Q: The target is a thioredoxin from Actinomycetota, with this sequence: MDVKTEDFQRAVIERSHELPVVVDFWAAWCAPCRMLGPALEGEAAKREGLLELVKLDVDAEPEIAARYGIQSIPTVVAFRDGEPLTGFIGARPPRAVGEFFDEHVVEQARGVGPAAAVDSDATVMEVSL

The starting design is a 63-residue minibinder: NPERFINEFFAIARQWVREYGLEILPIIRKLYRSAAAYFLEQGNEKAAERLARRYYEFLRELQ

The predicted pose of the binder on its target:
């Protein structure tokens, strides 16, 4: 689902009190983003009811990208209870996305305690917003 | 910038082959076809042709 600035509060912030909302910050010109998107969509579909995936085009919605300090794409941020919970930067294939969803999104949403996933080896493209 | 797009695409594809082995190739092929469609939708046939050439070079490098 593509989210606009006017819907972000309802679709992400408010919704994240019910279940985790994963935001994919992307752009059409970004090759790594286009490689990651299908993996996110496929792995999220397997976990329907446990999390929601939304997409935010940083070219179309620069205000939200700036608000969360998005400096490179793809950047994935999971929200819970109105706040960023965890995330990662760069393209990952489906198995790695699924592991991230299970270990850091679904598990953390059940209140197991904070965990941060950082992958410094991921390929990204810089955003000029 | 189609050239930058194509370079980044295959940088990631090579990285995934190194990390996940040749089992990742069907996924890379699907993503290649999607990238080609993206260039054709923009009317950029030259970028689509360059992407295709780079794809077959990538496959040759894998033996």
């Amino acid at each position: 689902m593509d989210v606009k600035t006017e819907d972000f509060q309802r679709a992400v912030i408010e919704r994240s009190h019910e279940l985790p909302v994963v935001v994919d910050f992307w752009a059409a010109w970004c090759a790594p983003c286009r490689m990651l998107g299908p993996a996110l969509e496929g792995e999220a579909a397997k976990r329907e009811g446990l999390l929601e995936l939304v997409k935010l085009d940083v070219d179309a919605e620069p205000e939200i990208a700036a608000r969360y300090g998005i400096q490179s794409i793809p950047t994935v941020v999971a929200f819970r209870d109105g706040e960023p919970l965890t995330g990662f930067i760069g393209a990952r294939p489906p198995r790695a996305v699924g592991e991230f969803f299970d270990e850091h999104v679904v598990e953390q949403a059940r209140g197991v305690g904070p965990a941060a996933a950082v992958d410094s080896d991921a390929t990204v493209m810089e955003v000029s917003l | 910038n189609p050239e930058r797009f194509i370079n980044e695409f295959f940088a990631i594809a090579r990285q995934w082959v190194r990390e996940y082995g040749l089992e990742i190739l069907p996924i890379i092929r699907k993503l290649y076809r999607s990238a080609a469609a993206y260039f054709l939708e923009q009317g950029n046939e030259k970028a689509a042709e360059r992407l295709a050439r780079r794809y077959y070079e990538f496959l040759r490098e894998l033996q």

Where do they meet?

A: Structures and binding changes here all come from computation, not experiment. The site spans target residues Ala28 to Ala39 and Ala91 to Ala96, both part loop and part helix. Binder helix 1 lays Phe5, Phe9, Ile12, Trp16 and Tyr20 across it, and helix 2 adds Ile24, Ile27, Leu31 and Tyr38. The best design so far serves as the reference for each step.

Q: What do Ile27Tyr and Glu45Lys do to the binder?

A: Predicted binding is much stronger, and this becomes the reference. Ile27, in helix 2, only packs against target Pro94. Tyrosine keeps that contact and hydrogen-bonds to the backbone of target Met35 and Ala39, while binder Phe5 gains target Cys30. Position 45, in helix 3, makes no steady contact either way, so tyrosine's reach and hydroxyl are the likelier cause, though the mutations are not separated.

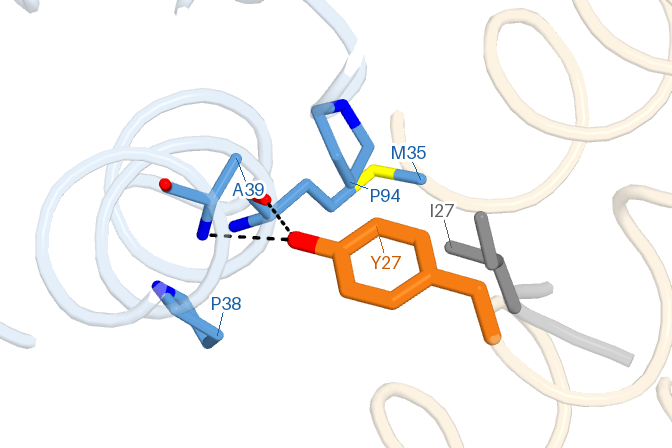
Ile27Tyr near target Met35, Pro38, Ala39 and Pro94, with the old side chain gray, the new one orange and target residues blue. Throughout, dashed lines are the polar contacts of just the one model drawn; the discussion ignores those that don't recur across predictions.

Q: Next, Phe5Leu with Ile24Lys?

A: The pair is expected to hurt badly. No reliable binding pose emerges. In the reference, Phe5 covers target Trp29, Cys30, Ala31 and Arg34, while Ile24 just grazes target Pro93. Losing the broad ring may matter more.

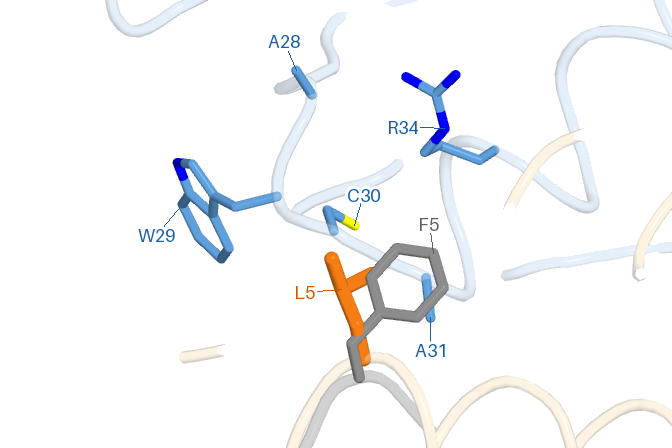
Phe5Leu, overlaid on the earlier pose, beside target Trp29, Cys30, Ala31 and Arg34.

Q: And Phe9Val with Tyr20Leu?

A: This is a far poorer predicted binder. Its position on the target becomes uncertain. Phe9 rests on target Met35 and Tyr20 on target Pro93; rings suit methionine and proline, and smaller aliphatic groups may not replace them.

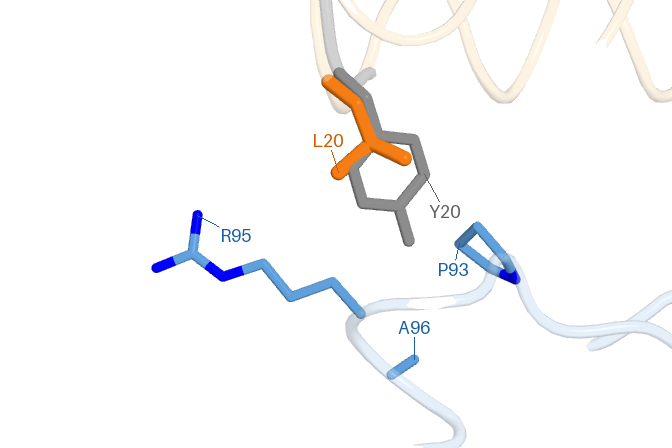
Tyr20Leu near target Pro93, Arg95 and Ala96.

Q: What about Tyr27Glu and Leu31Ile?

A: The modelled interface deteriorates sharply. No convincing pose remains. Glutamate cannot donate a hydrogen bond as Tyr27 can, and isoleucine's branching may disturb the fit Leu31 has against target Met35 and Pro38.

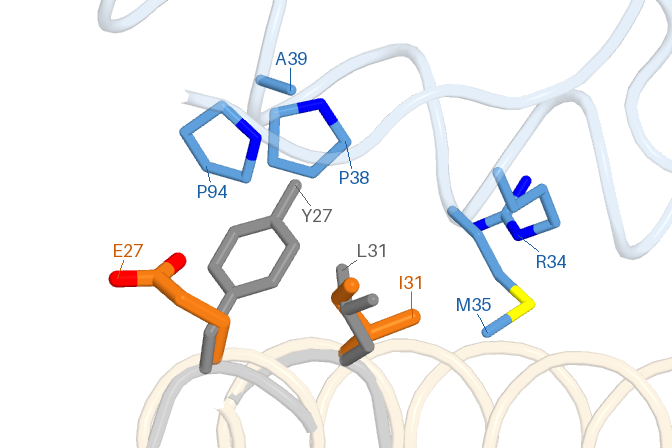
Tyr27Glu and Leu31Ile, overlaid on the earlier pose, near target Met35, Pro38, Ala39 and Pro94.

Q: Suppose the rings change, with Phe5Trp and Tyr38Phe?

A: That is predicted to be very harmful. Trp5 keeps target Ala31 and Arg34 but loses Trp29 and Cys30. Tyr38 touches target Ala28 and Arg34, whereas phenylalanine retains only Arg34. Even similar rings seem to fit this end of the site less well.

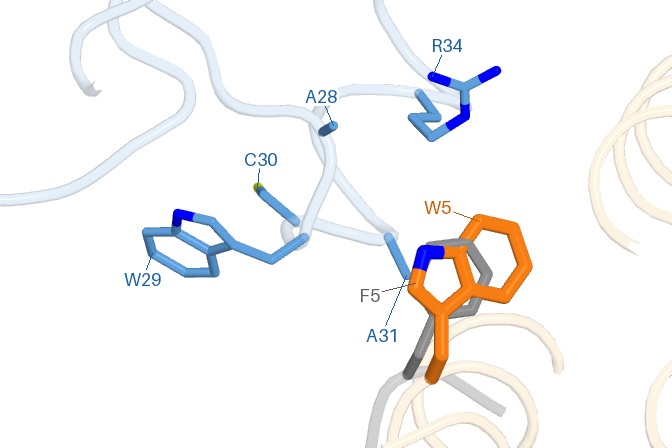
Phe5Trp beside target Trp29, Cys30, Ala31 and Arg34.

Q: How does Tyr27Thr fare with Leu31Ile?

A: Predicted binding is much weaker. The binder has no well-defined placement. Threonine has a hydroxyl but is probably too short to reach the target backbone as tyrosine does. Ile31 may contribute too.

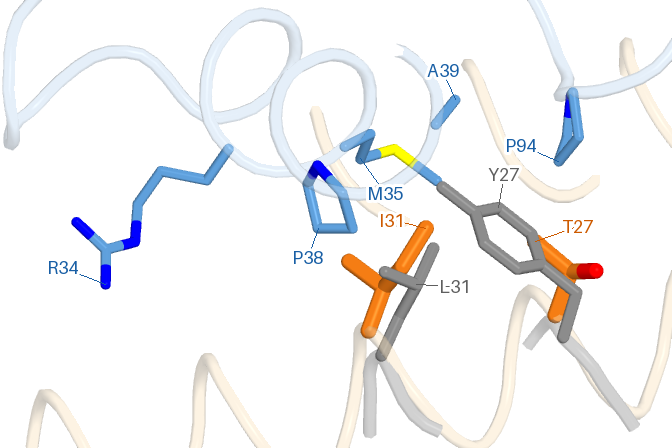
Leu31Ile and Tyr27Thr near target Met35, Pro38, Ala39 and Pro94.

Q: What happens with Phe5Trp and Phe9Leu?

A: They are expected to hurt greatly. Trp5 retains only target Ala31, although Leu9 still meets target Met35. Binder Tyr38 loses target Arg34, while binder Tyr20 and Ile24 pick up target Ala96 and Pro93, apparently without compensating.

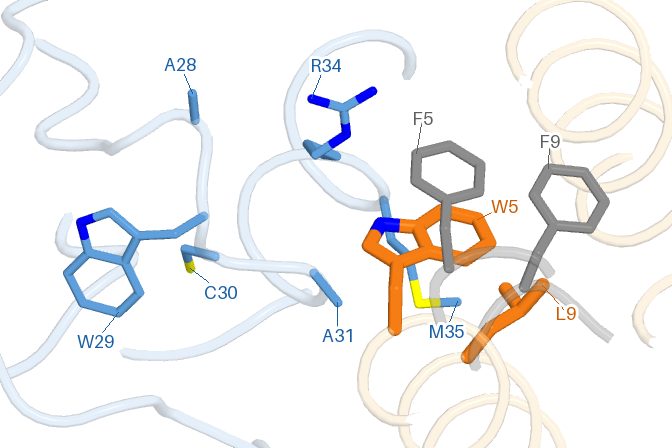
Phe5Trp and Phe9Leu near target Trp29, Ala31, Arg34 and Met35.

Q: And Phe5Ser with Leu31Phe?

A: The result is a much poorer predicted binder. Its pose cannot be trusted. Small, polar serine would leave the target surface around Trp29 uncovered, and a ring at binder position 31 might crowd target Met35 and Pro38.

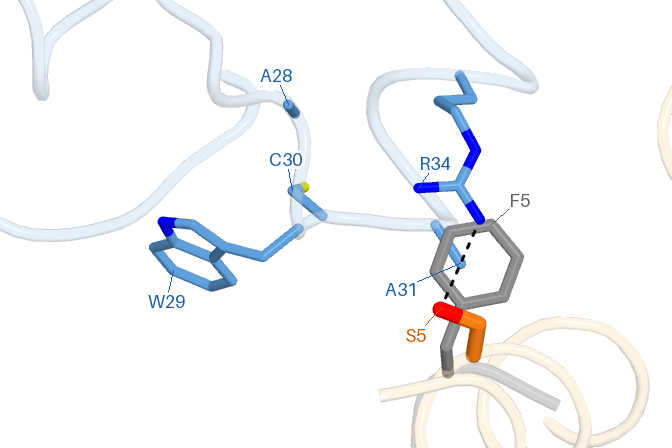
Phe5Ser beside target Trp29, Cys30, Ala31 and Arg34.

Q: What comes of Phe9Tyr and Tyr38Leu?

A: The modelled interface deteriorates markedly. Tyr9 still lies on target Met35, but Leu38 holds target Arg34 without Ala28. Binder Ile24 gains target Pro93, while the unchanged Phe5 loses target Trp29 and Cys30, hinting that Tyr38 helps seat it.

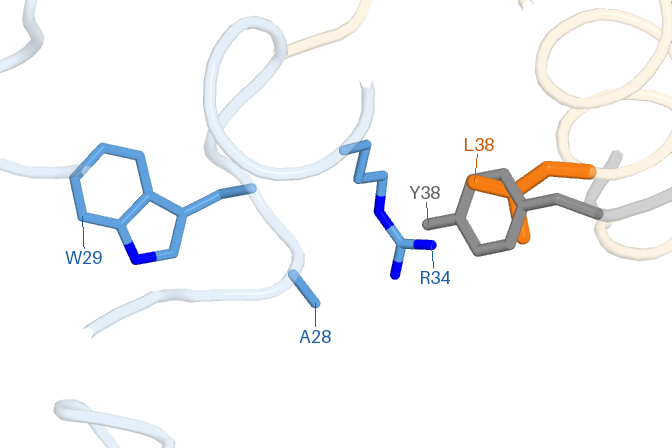
Tyr38Leu near target Ala28, Trp29 and Arg34.

Q: How about Trp16Gln and Ile24Leu?

A: Together they are predicted to be highly harmful. No dependable pose is found. Binder Trp16 bridges both stretches of the site, touching target Met35, Ala91, Arg92 and Pro93. Glutamine lacks that wide nonpolar face, probably a bigger loss than any at the marginal Ile24.

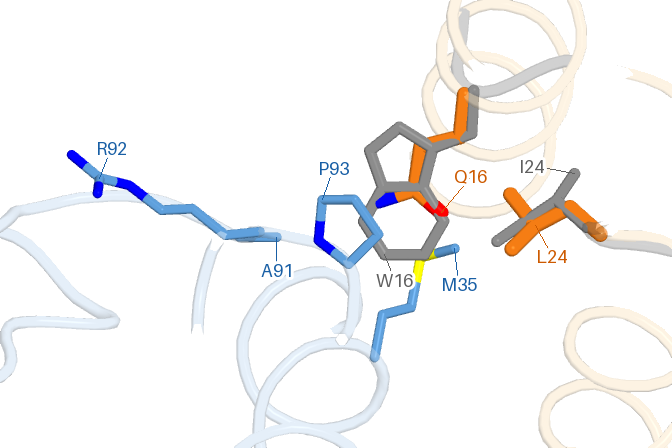
Trp16Gln and Ile24Leu, overlaid on the earlier pose, near target Met35, Ala91, Arg92 and Pro93.

Q: And Phe5Trp alongside Tyr20Phe?

A: Predicted binding is far weaker. The docking is uncertain. Tyr20, over target Pro93, gives up only its hydroxyl. Trp5 has now accompanied three different mutations with large losses, which casts suspicion on its bulk.

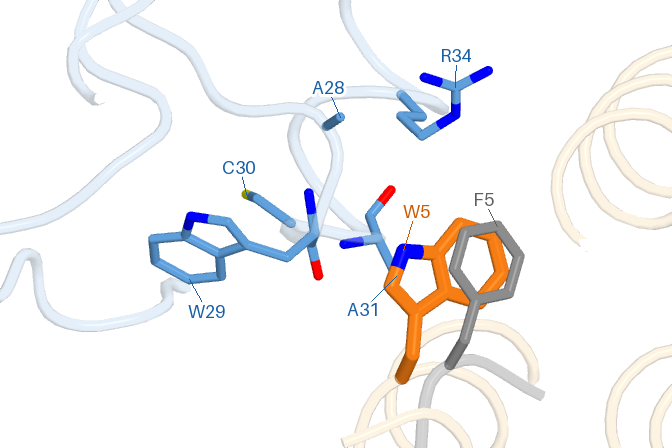
Phe5Trp near target Ala28, Trp29, Cys30, Ala31 and Arg34.

Q: What of Trp16Leu with Tyr38Trp?

A: This step is expected to hurt severely. It yields no credible pose. Leucine is nonpolar but probably too small to span target Met35 and Pro93, and tryptophan may fit poorly by target Ala28 and Arg34.

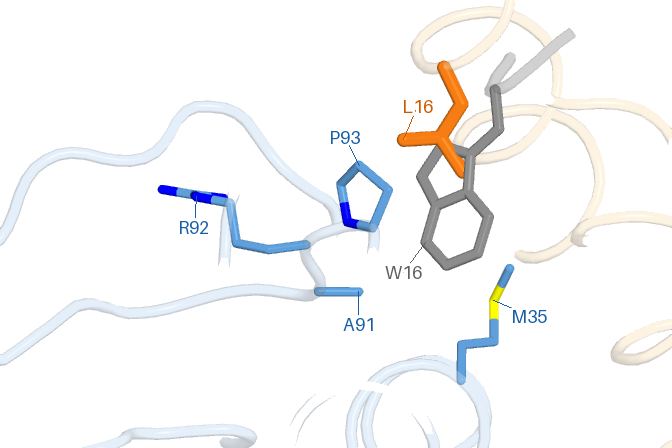
Trp16Leu near target Met35, Ala91, Arg92 and Pro93.

Q: What if Tyr27Thr comes with Arg53Glu?

A: The design is a considerably poorer predicted binder. Thr27 still touches target Pro94, but the backbone hydrogen bonds are gone. Binder position 53, in helix 3, has no steady contact before or after, so the evidence points toward Tyr27, though the charge reversal could matter.

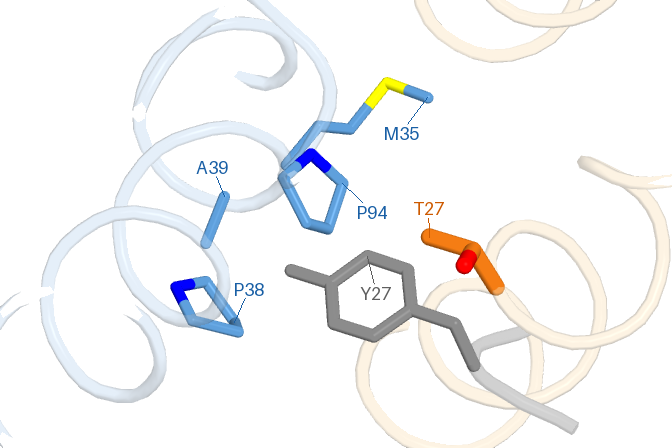
Tyr27Thr near target Met35, Pro38, Ala39 and Pro94.

Q: And Phe5Met with Phe9Ala?

A: The modelled interface deteriorates greatly. Met5 misses target Trp29 and Cys30, Ala9 only brushes target Ala31 and Met35, and binder Tyr38 loses target Arg34. Binder Tyr20, Glu23 and Ile24 gain target Ala96, Arg95 and Pro93, respectively, which seemingly cannot replace the two rings.

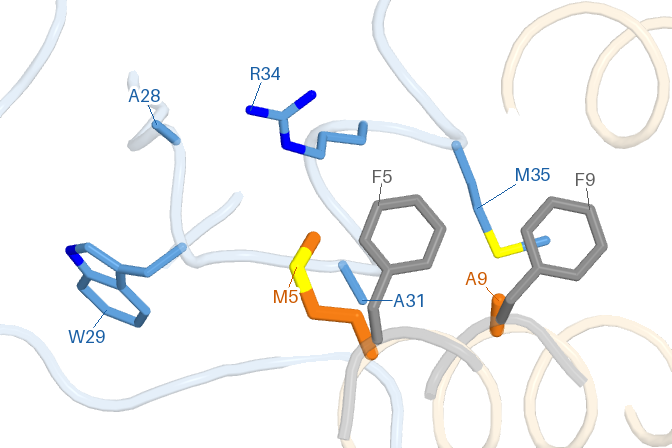
Phe5Met and Phe9Ala, with the old binder overlaid on the new pose, near target Trp29, Ala31, Arg34 and Met35.

Q: What do Ala11Ser and Tyr38Glu bring?

A: Much weaker predicted binding. Glu38 forms a salt bridge with target Arg34 in place of tyrosine's packing, and binder Ile24 gains target Pro93, but binder Phe5 again loses target Trp29 and Cys30. Position 11, in helix 1, makes no steady contact. Here a charge pair appears to be worth less than the ring.

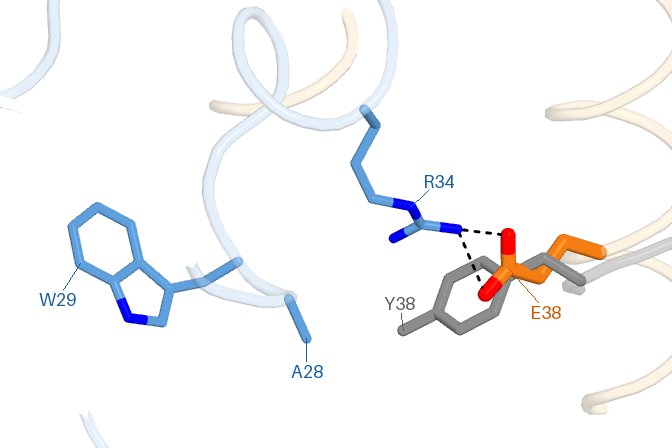
Tyr38Glu near target Ala28, Trp29 and Arg34.

Q: How about Ile6Met and Pro26Glu?

A: They are predicted to be helpful, and the design becomes the reference, keeping Tyr27 and Lys45. Neither position steadily touches the target before or after, so their contacts do not explain the gain. Removing a proline may steady helix 2 beside Tyr27, which now also packs against target Pro38 and Ala39, but Met6 in helix 1 could contribute.

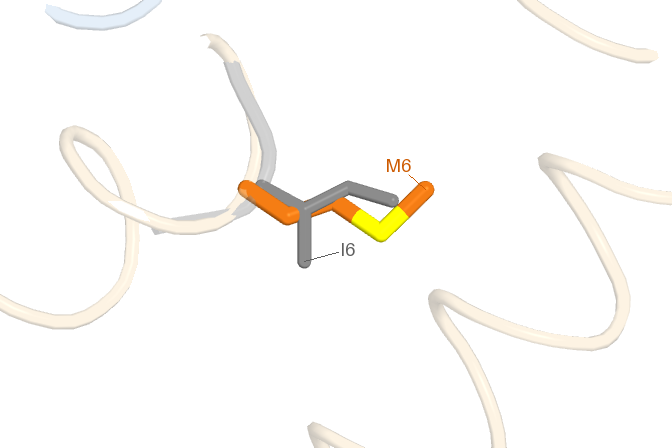
Ile6Met, with no target residue close enough to draw.

Q: And Tyr27Asp with Leu31Pro?

A: Predicted binding is weaker. Asp27 keeps only target Pro94, losing the hydrogen bonds and the packing on Pro38 and Ala39. Pro31 keeps target Met35 but loses Pro38, and may strain its helix. Binder Ile24 gains target Pro93.

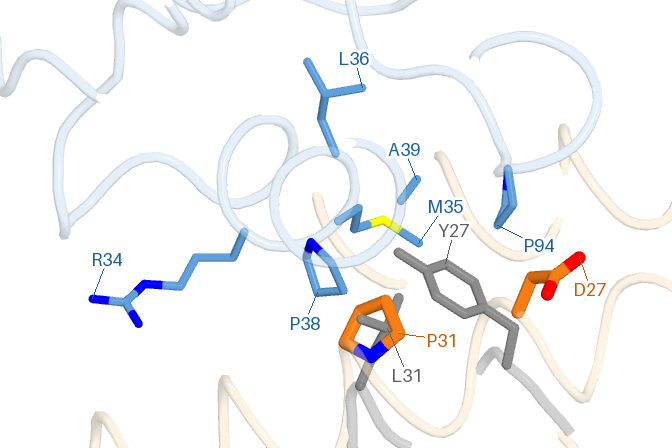
Tyr27Asp and Leu31Pro near target Met35, Pro38, Ala39 and Pro94.

Q: What about Phe9Tyr with Leu31Ala?

A: That combination is expected to hurt substantially. Both residues still touch target Met35, but alanine falls short of target Pro38. The lost packing may be responsible, or tyrosine's hydroxyl may be unwelcome in a nonpolar spot.

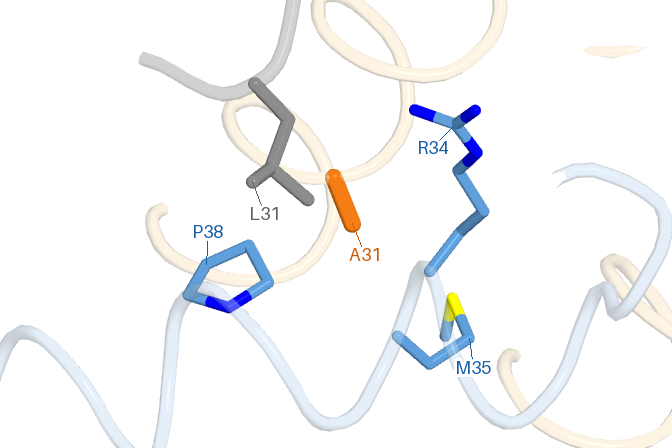
Leu31Ala near target Arg34, Met35 and Pro38.

Q: Which design comes out best?

A: The one carrying Ile6Met, Pro26Glu, Ile27Tyr and Glu45Lys, a far better predicted binder than the start, with a confidently modelled interface: NPERFMNEFFAIARQWVREYGLEILEYIRKLYRSAAAYFLEQGNKKAAERLARRYYEFLRELQ

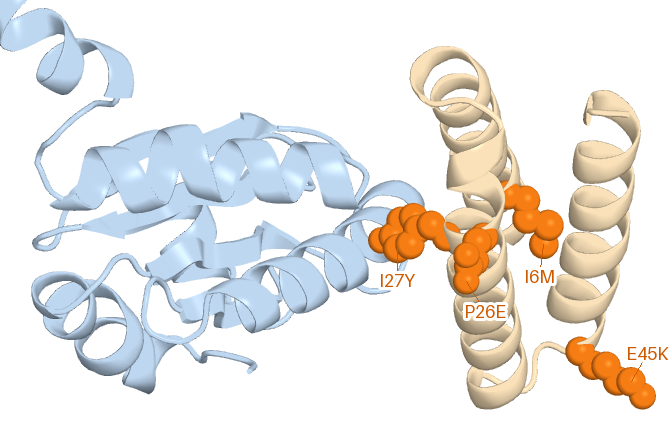
The whole final complex, with the target pale blue, the binder pale orange and side chains that differ from the start as orange spheres.

Q: So what does this target want?

A: The predictions favor broad nonpolar coverage centered on target Met35, which binder Phe9, Ile12, Trp16 and Leu31 surround. Trp16 reaches across to the target's Ala91 to Pro93 loop, and Tyr20 rests on Pro93. At the other end, they favor phenylalanine at binder position 5, against target Trp29, Ala31 and Arg34, and tyrosine at 38, against target Ala28 and Arg34. Position 27 does best with tyrosine, long enough to hydrogen-bond to the target backbone while packing on Pro94.

They disfavor shrinking these side chains, enlarging Phe5 to tryptophan, or trading Tyr27 or Tyr38 for an acid. Avoiding proline at binder position 26 may also help. Since every step pairs two mutations, each single-position preference remains an inference.